Engineer: A tyrosine on a helix, with a methionine beside it and arginines nearby, marks the site on our target, a bacterial PadR family transcriptional regulator. The binder is a helical minibinder of 84 residues.

Target: MPRSRLGELEEQVLLTVLRLGGESYAVPVARELGRLTAREVSPATAYMVLRRLEGRGLLVSSVGTPAPERGGRPRRFYRVVDEQALPALRESRNAMLALWDGLEARLGPS

Starting binder: MTLKEIHEKAISQLENALKAYENGEITYTEMYQLLVAAEDALMPDLEAVEAVFPGDAQDKELIKYIGEFMNKFDEVVAKAAALQ

A model of the two together, with the target as the first chain:
């Protein structure tokens, strides 16, 4: 089966990781995505999507060495795999741009 | 395995790692490595369930269990850190 297109939340999370510098983890991803979309996004939701993106080869992860003084959950960082992620994002953007073509004037001033 | 069974297995792995640390059987570093291993084992199990039963109701239950796992993980780390 050919590779499926990015789901809406997958695209949003992938873009959010890129906006955060190309490497991040669940908490700041949830925060930034929620801020930009004006929606509540839980860290569990971000975690789920980050794991799905890794399973699709669009992210790779690494786990930090334990540090007793840190407390809290260890940080599994996810980094964008440009070779896989950027073509998928371009395809998604281009499809949306094709659907918008000729319609921008109907929206009026931004 | 069901999402509940996957969740229960993952929580048990976290609890067992903490117990072994509290009993002096393993170091803090070894306990932490077991926590990471539990997290790593969770991903394939979740993907298998997702592939069979995709949908909005499934996603909500999955997110709930992931949140509970994340909270338990943090709880274990906090308890272990308090023992120094």
């Amino acid at each position: 089966m050919p590779r499926s297109r990015l789901g809406e939340l997958e695209e949003q999370v992938l873009l959010t990781v890129l906006r955060l510098g190309g490497e991040s983890y669940a908490v700041p991803v949830a925060r930034e995505l929620g801020r930009l979309t004006a929606r509540e996004v839980s860290p569990a939701t971000a975690y789920m999507v980050l794991r799905r993106l890794e399973g699709r080869g669009l992210l790779v992860s690494s786990v930090g060495t334990p540090a007793p003084e840190r407390g809290g959950r260890p940080r599994r960082f996810y980094r964008v795999v440009d070779e896989q992620a950027l073509p998928a994002l371009r395809e998604s953007r281009n499809a949306m741009l094709a659907l918008w073509d000729g319609l921008e004037a109907r929206l009026g001033p931004s | 395995m069901t999402l509940k069974e996957i969740h229960e297995k993952a929580i048990s792995q976290l609890e067992n790692a903490l117990k072994a640390y509290e009993n002096g059987e393993i170091t803090y570093t070894e306990m932490y490595q077991l926590l990471v291993a539990a997290e790593d084992a969770l991903m394939p199990d979740l993907e298998a369930v997702e592939a069979v039963f995709p949908g909005d109701a499934q996603d909500k239950e999955l997110i709930k269990y992931i949140g509970e796992f994340m909270n338990k993980f943090d709880e274990v780390v906090a308890k272990a850190a308090a023992l120094q």

Analyst: All structures and binding changes here are computer predictions, with no laboratory measurement behind them. Each round makes substitutions in the template, the best binder so far, and is compared with it.

Engineer: What does Y32W do? Binder Tyr32, on helix 2, rests against target Pro74.

Analyst: It is expected to reduce affinity greatly. No reliable bound arrangement emerges, so perhaps this template cannot accommodate the larger ring beside the target's loop.

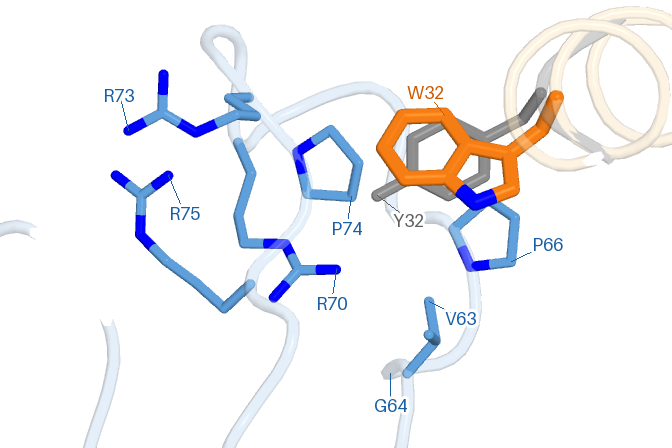
Y32W laid onto the template's pose near target Arg73 and Pro74, with the old side chain gray, the new one orange and target residues blue. These views use one predicted model apiece and draw its polar contacts as dashes; the text goes by what most predictions agree on, which may be fewer bonds.

Engineer: And Y28I, Y32V and I66W together? Binder Tyr28 has no steady partner, while Ile66, on helix 3, meets target Ala44, Tyr47 and Met48.

Analyst: The variant comes out behind in the prediction, and its placement is uncertain. Crowding by tryptophan or the loss of either tyrosine could be responsible.

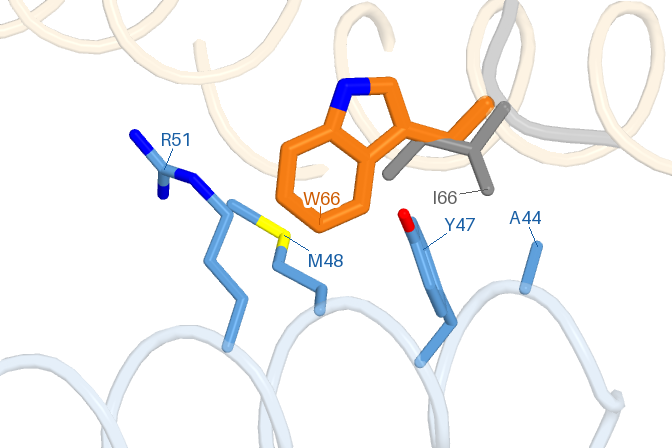
I66W near target Ala44, Tyr47 and Met48.

Engineer: What about I66K with D74N? Binder Asp74 forms a salt bridge with target Arg73.

Analyst: The modelled interface deteriorates sharply, leaving no dependable pose. Lysine brings charge to a nonpolar patch and asparagine gives up an ion pair, and either may be costly.

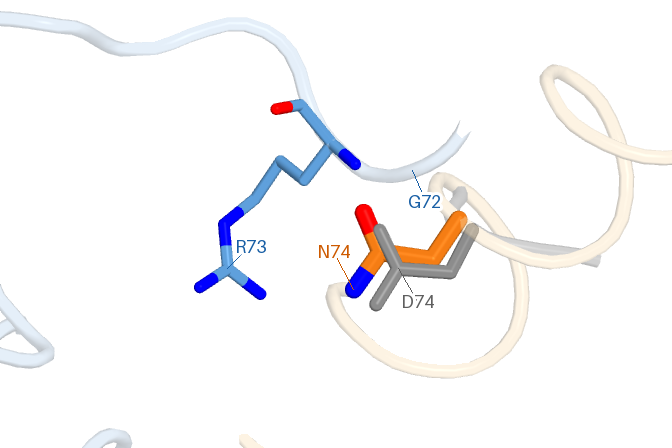
D74N laid onto the template's pose beside target Gly72 and Arg73.

Engineer: And I66Q alone, facing that same patch?

Analyst: It is predicted to be strongly deleterious, again without a settled pose. The surface around target Tyr47 and Met48 probably needs hydrophobic cover, which a polar amide supplies poorly.

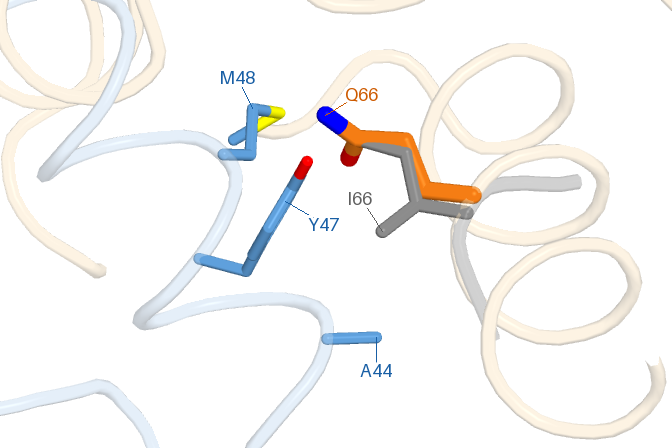
I66Q laid onto the template's pose by target Ala44, Tyr47 and Met48.

Engineer: Next are E39Y and F73W. Binder Glu39 hydrogen-bonds to target Tyr47 and pairs with target Arg76, while binder Phe73 grazes target Pro74.

Analyst: Together they are predicted to be neutral, so the template stays. In a shifted pose, the new tyrosine keeps the hydrogen bond, and the tryptophan lies along the target's Gly71 to Pro74 loop. Binder Glu39 and Asp40 had both formed salt bridges with Arg76, and losing these may offset the gains.

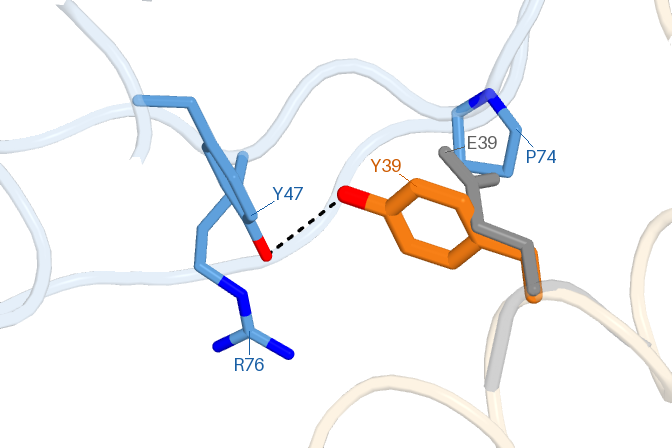
E39Y with target Tyr47, Pro74 and Arg76, the old binder laid onto the new pose.

Engineer: How do M43D and L62M fare? Binder Met43 touches target Arg51 and Glu54, and binder Leu62 touches target Met48.

Analyst: The pair comes out ahead in the prediction and becomes the template. Binder Met62 still meets Met48. Binder Asp43 hydrogen-bonds to target Tyr47 and contacts Arg51, though it sits near the like-charged Glu54, and binder Glu39 loses its salt bridge. Neither substitution can be credited alone.

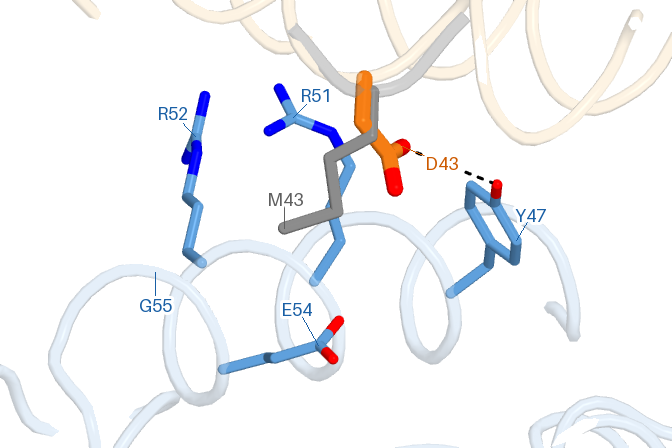
M43D among target Tyr47, Arg51 and Glu54.

Engineer: What if that aspartate then changes, in D43I?

Analyst: This is expected to enhance affinity greatly, and it is carried forward. Isoleucine lies against target Arg51 and Arg76. Binder Glu39 regains its bridge to Arg76, and binder Met70 its contact with target Tyr47. A nonpolar side chain likely suits the arginines' hydrocarbon stems while removing the repulsion from target Glu54.

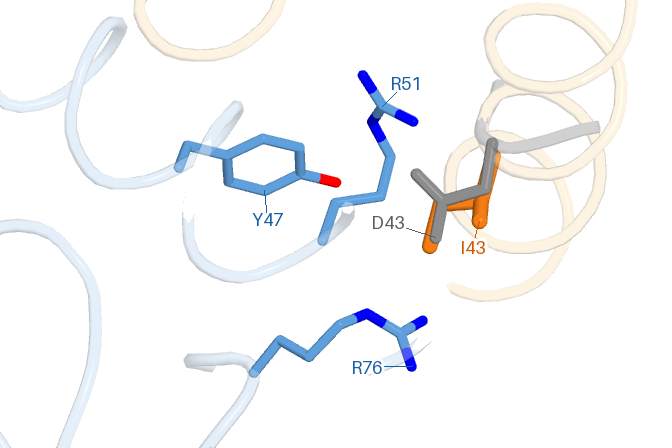
D43I with target Tyr47, Arg51 and Arg76.

Engineer: And I63Y? Binder Ile63 sits against target Ala44, Thr45 and Met48.

Analyst: It falls far behind in the prediction, with no trustworthy pose. Tyrosine may be too long and polar for this close meeting of helices.

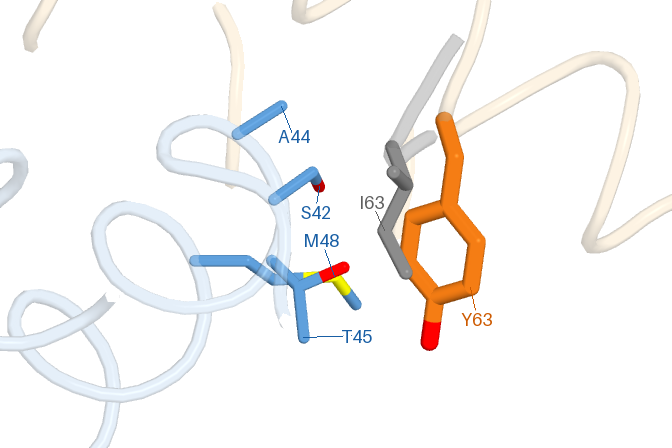
I63Y near target Ala44, Thr45 and Met48.

Engineer: Consider D56E, D59E and G67A. The binder's loop residue Asp56 has no steady contact, its Asp59 meets target Met48 and pairs with target Arg52, and its Gly67 skims target Ala44.

Analyst: The modelled interface deteriorates badly. All three positions keep much the same contacts, although some packing on target Arg51 and Arg76 is lost and other packing appears. The contacts do not explain so large a drop.

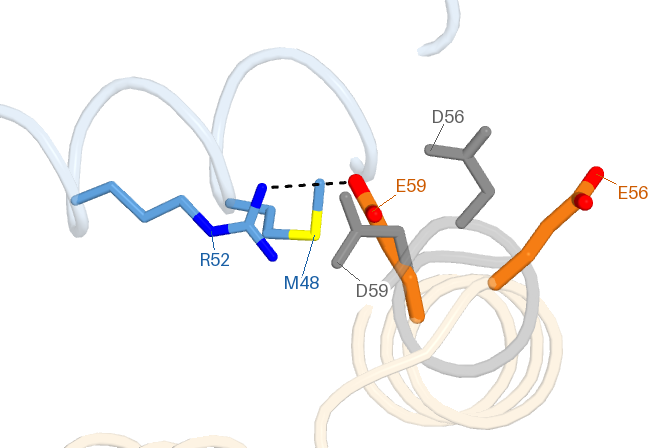
D59E and D56E with target Met48 and Arg52.

Engineer: What of L46F, E47S and F73M? Binder Leu46 contacts target Arg51, binder Glu47 brushes target Arg51 and Gly55, and binder Phe73 now rests on target Arg73 and Pro74.

Analyst: The set is expected to reduce affinity substantially. The new phenylalanine also reaches target Arg52, but the pose shifts, packing on target Arg76 is lost, and binder Glu50 loses its bridge to Arg51. Added bulk may displace helix 2, though this round cannot isolate a cause.

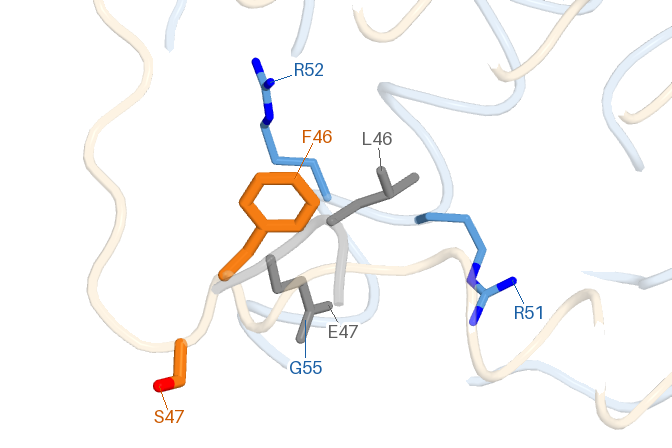
L46F and E47S by target Arg51, Arg52 and Gly55, the old binder laid onto the new pose.

Engineer: Binder Asp40 pairs with target Arg76. What happens with D40Q?

Analyst: It is predicted to be highly deleterious, and no convincing complex emerges. Glutamine cannot form a salt bridge, which suggests that this ion pair helps anchor helix 2.

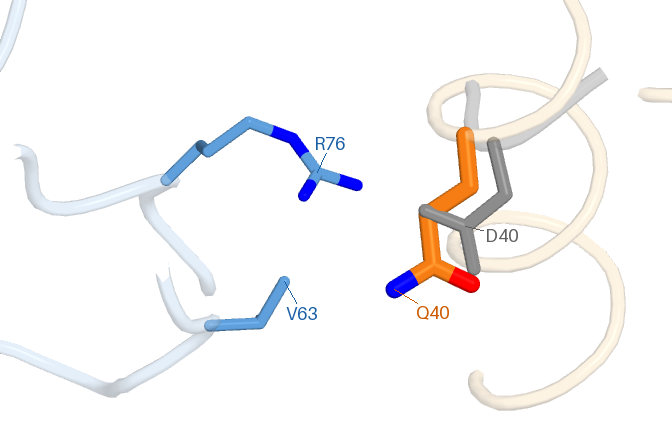
D40Q laid onto the template's pose near target Val63 and Arg76.

Engineer: And D40E with M70E? Binder Met70 covers target Pro43, Ala44 and Tyr47.

Analyst: These come out far behind in the prediction, with the pose unresolved. Burying a charge on that nonpolar surface is a plausible cause, but the longer acid at binder position 40 could also fit poorly.

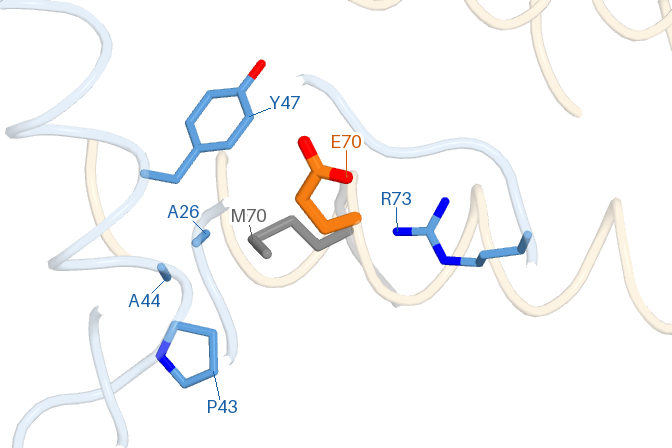
M70E laid onto the template's pose by target Pro43, Ala44 and Tyr47.

Engineer: What does F73M do alone, where the binder's ring meets target Arg73 and Pro74?

Analyst: The modelled interface improves, making this the template. Methionine keeps both contacts, and binder Leu35 now reaches Pro74, perhaps because a flexible chain lets the loop settle closer. The earlier triple's setback therefore probably involves its other substitutions.

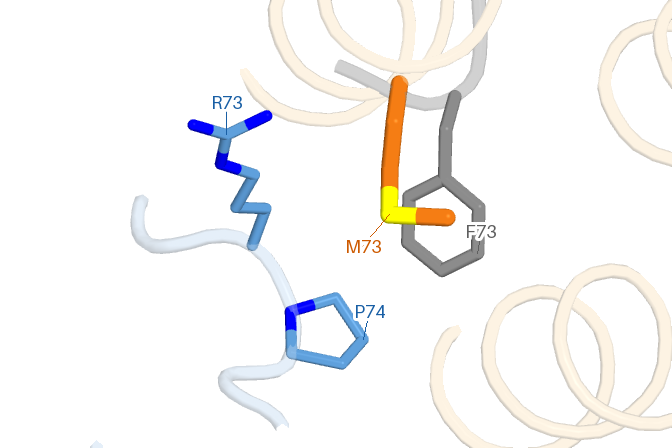
F73M against target Arg73 and Pro74.

Engineer: Then P44A, E47S and M73V? Besides that methionine, they replace binder Pro44, which lacks a steady contact, and binder Glu47, which just reaches target Arg51.

Analyst: The combination is predicted to be beneficial, and all three are kept. Serine hydrogen-bonds to Arg51, while valine retains only the contact with target Arg73. Alanine has no steady partner, but replacing proline may stabilize helix 2. Their separate shares are unknown.

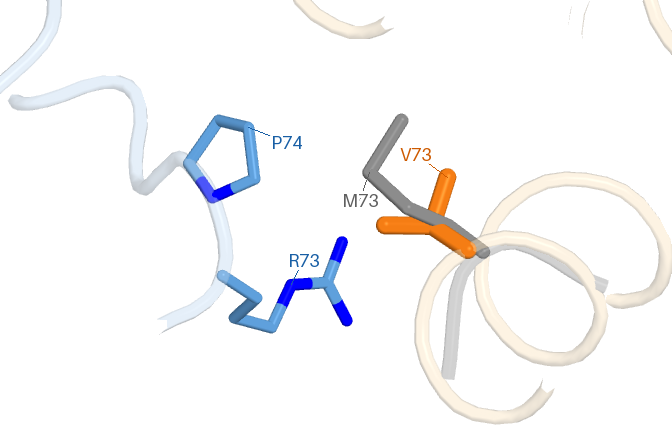
M73V beside target Arg73 and Pro74.

Engineer: How about Y32T with I63F? Binder Tyr32 now spans target Pro68, Arg73 and Pro74, and binder Ile63 still meets target Ala44, Thr45 and Met48.

Analyst: They are expected to reduce affinity. Threonine keeps only Pro74, phenylalanine loses Ala44, and binder Ser47 loses its hydrogen bond. Thinner loop packing or an awkward ring between the helices could account for it.

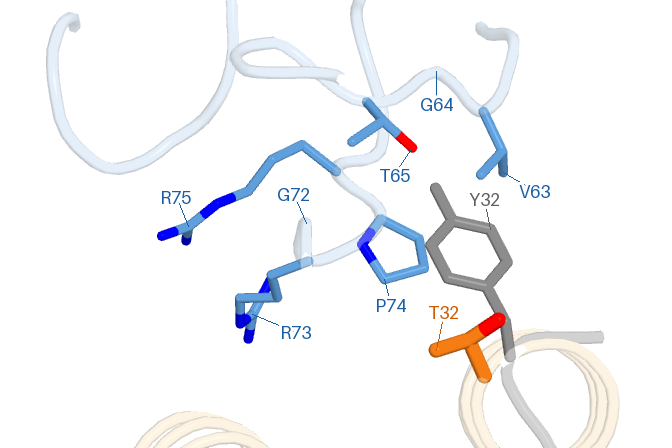
Y32T near target Val63, Arg73 and Pro74.

Engineer: And E50D? Binder Glu50 forms salt bridges with target Arg51 and Arg52.

Analyst: It comes out level in the prediction and is not kept. Aspartate makes both bridges, so charge seems to matter more than length here.

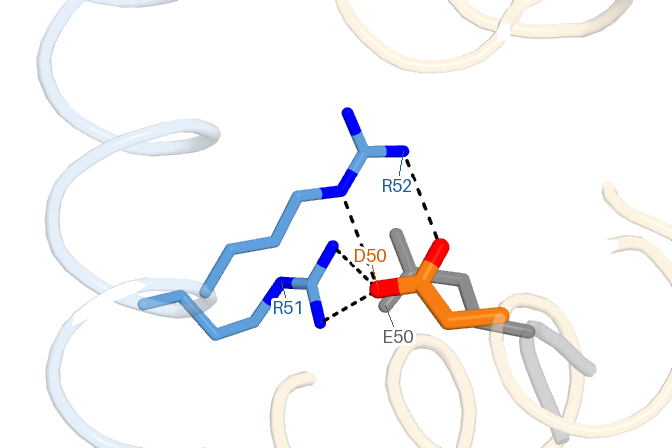
E50D with target Arg51 and Arg52.

Engineer: Binder Thr29 makes only glancing contact with target Glu69. What does T29R do?

Analyst: It is predicted to be neutral, leaving the template unchanged. Arginine pairs with Glu69, touches target Ala67 and Pro68, and hydrogen-bonds to the Ala67 backbone. The cost of ordering and desolvating a long side chain may cancel those gains.

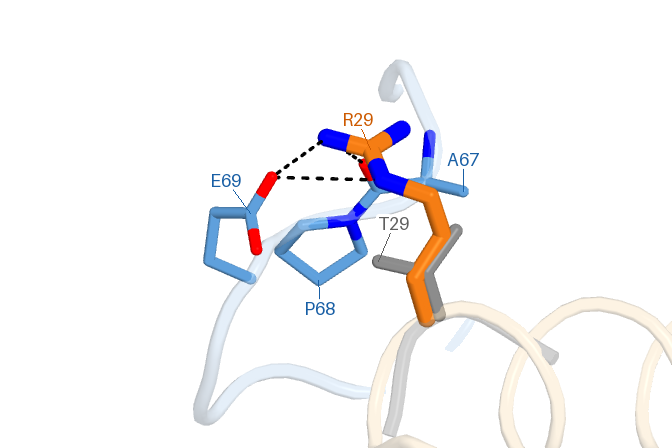
T29R beside target Ala67, Pro68 and Glu69.

Engineer: What about Y32W on this template, with the tyrosine against target Pro68, Arg73 and Pro74?

Analyst: The modelled interface holds steady, and tyrosine stays. Tryptophan contacts target Val63 and Pro74. Its heavy predicted cost in the starting binder apparently depends on the rest of the interface.

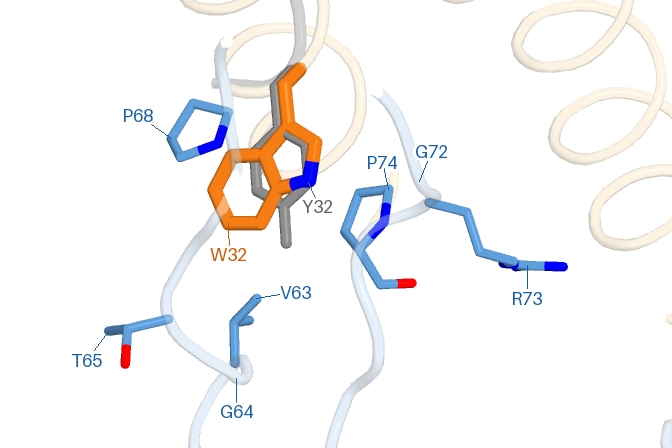
Y32W among target Val63, Pro68 and Pro74.

Engineer: And Y32M, replacing the same tyrosine?

Analyst: Affinity is expected to stay about the same, so it is not adopted. Methionine touches only target Pro74, and binder Tyr28 loses contacts with the target's loop, which suggests that these are dispensable here.

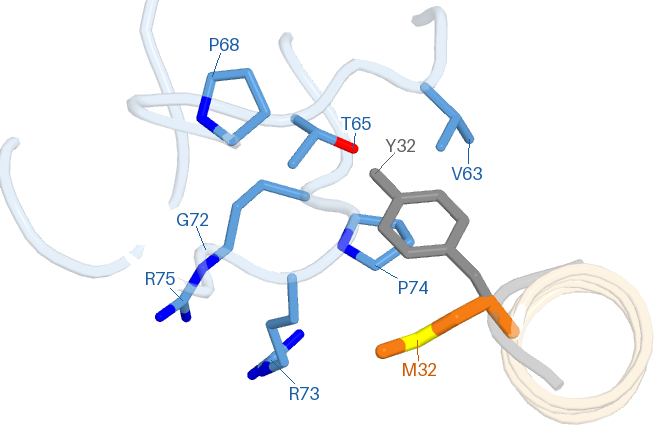
Y32M near target Pro68, Arg73 and Pro74.

Engineer: Which design ranks highest overall?

Analyst: The one carrying M43I, P44A, E47S, L62M and F73V relative to the start. It comes out far ahead of the starting binder in the prediction, with a confidently modelled interface.

Its sequence: MTLKEIHEKAISQLENALKAYENGEITYTEMYQLLVAAEDALIADLSAVEAVFPGDAQDKEMIKYIGEFMNKVDEVVAKAAALQ

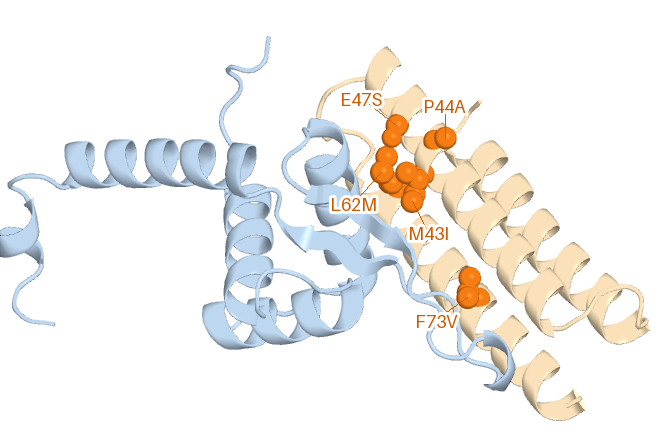
The whole final complex, with the target pale blue, the binder pale orange and side chains that differ from the start as orange spheres.

Engineer: So what does this target want from a binder?

Analyst: The predictions favor a hydrophobic center bordered by acids. On binder helix 3, Met62, Ile63, Ile66 and Met70 cover the target helix from Pro43 to Met48. Variants with aromatic rings at binder positions 63 or 66, or polar side chains at 66 or 70, all fall behind, although only I63Y and I66Q are isolated.

Around that center, binder Glu39 and Asp40 pair with target Arg76, an acid at binder position 50 with target Arg51 and Arg52, binder Asp59 with target Arg52, and binder Asp74 with target Arg73. The evidence is most direct for keeping Asp40. Nearby arginines do not always call for an acid, however, since isoleucine is strongly preferred to aspartate at binder position 43.

Binder position 73 favors methionine over phenylalanine, and valine does well there alongside Ala44 and Ser47. A ring at binder position 46 is suspect. Binder positions 29 and 32, facing the target's loop, tolerate some large side chains in the best design, but extra contacts there bring no predicted gain in affinity.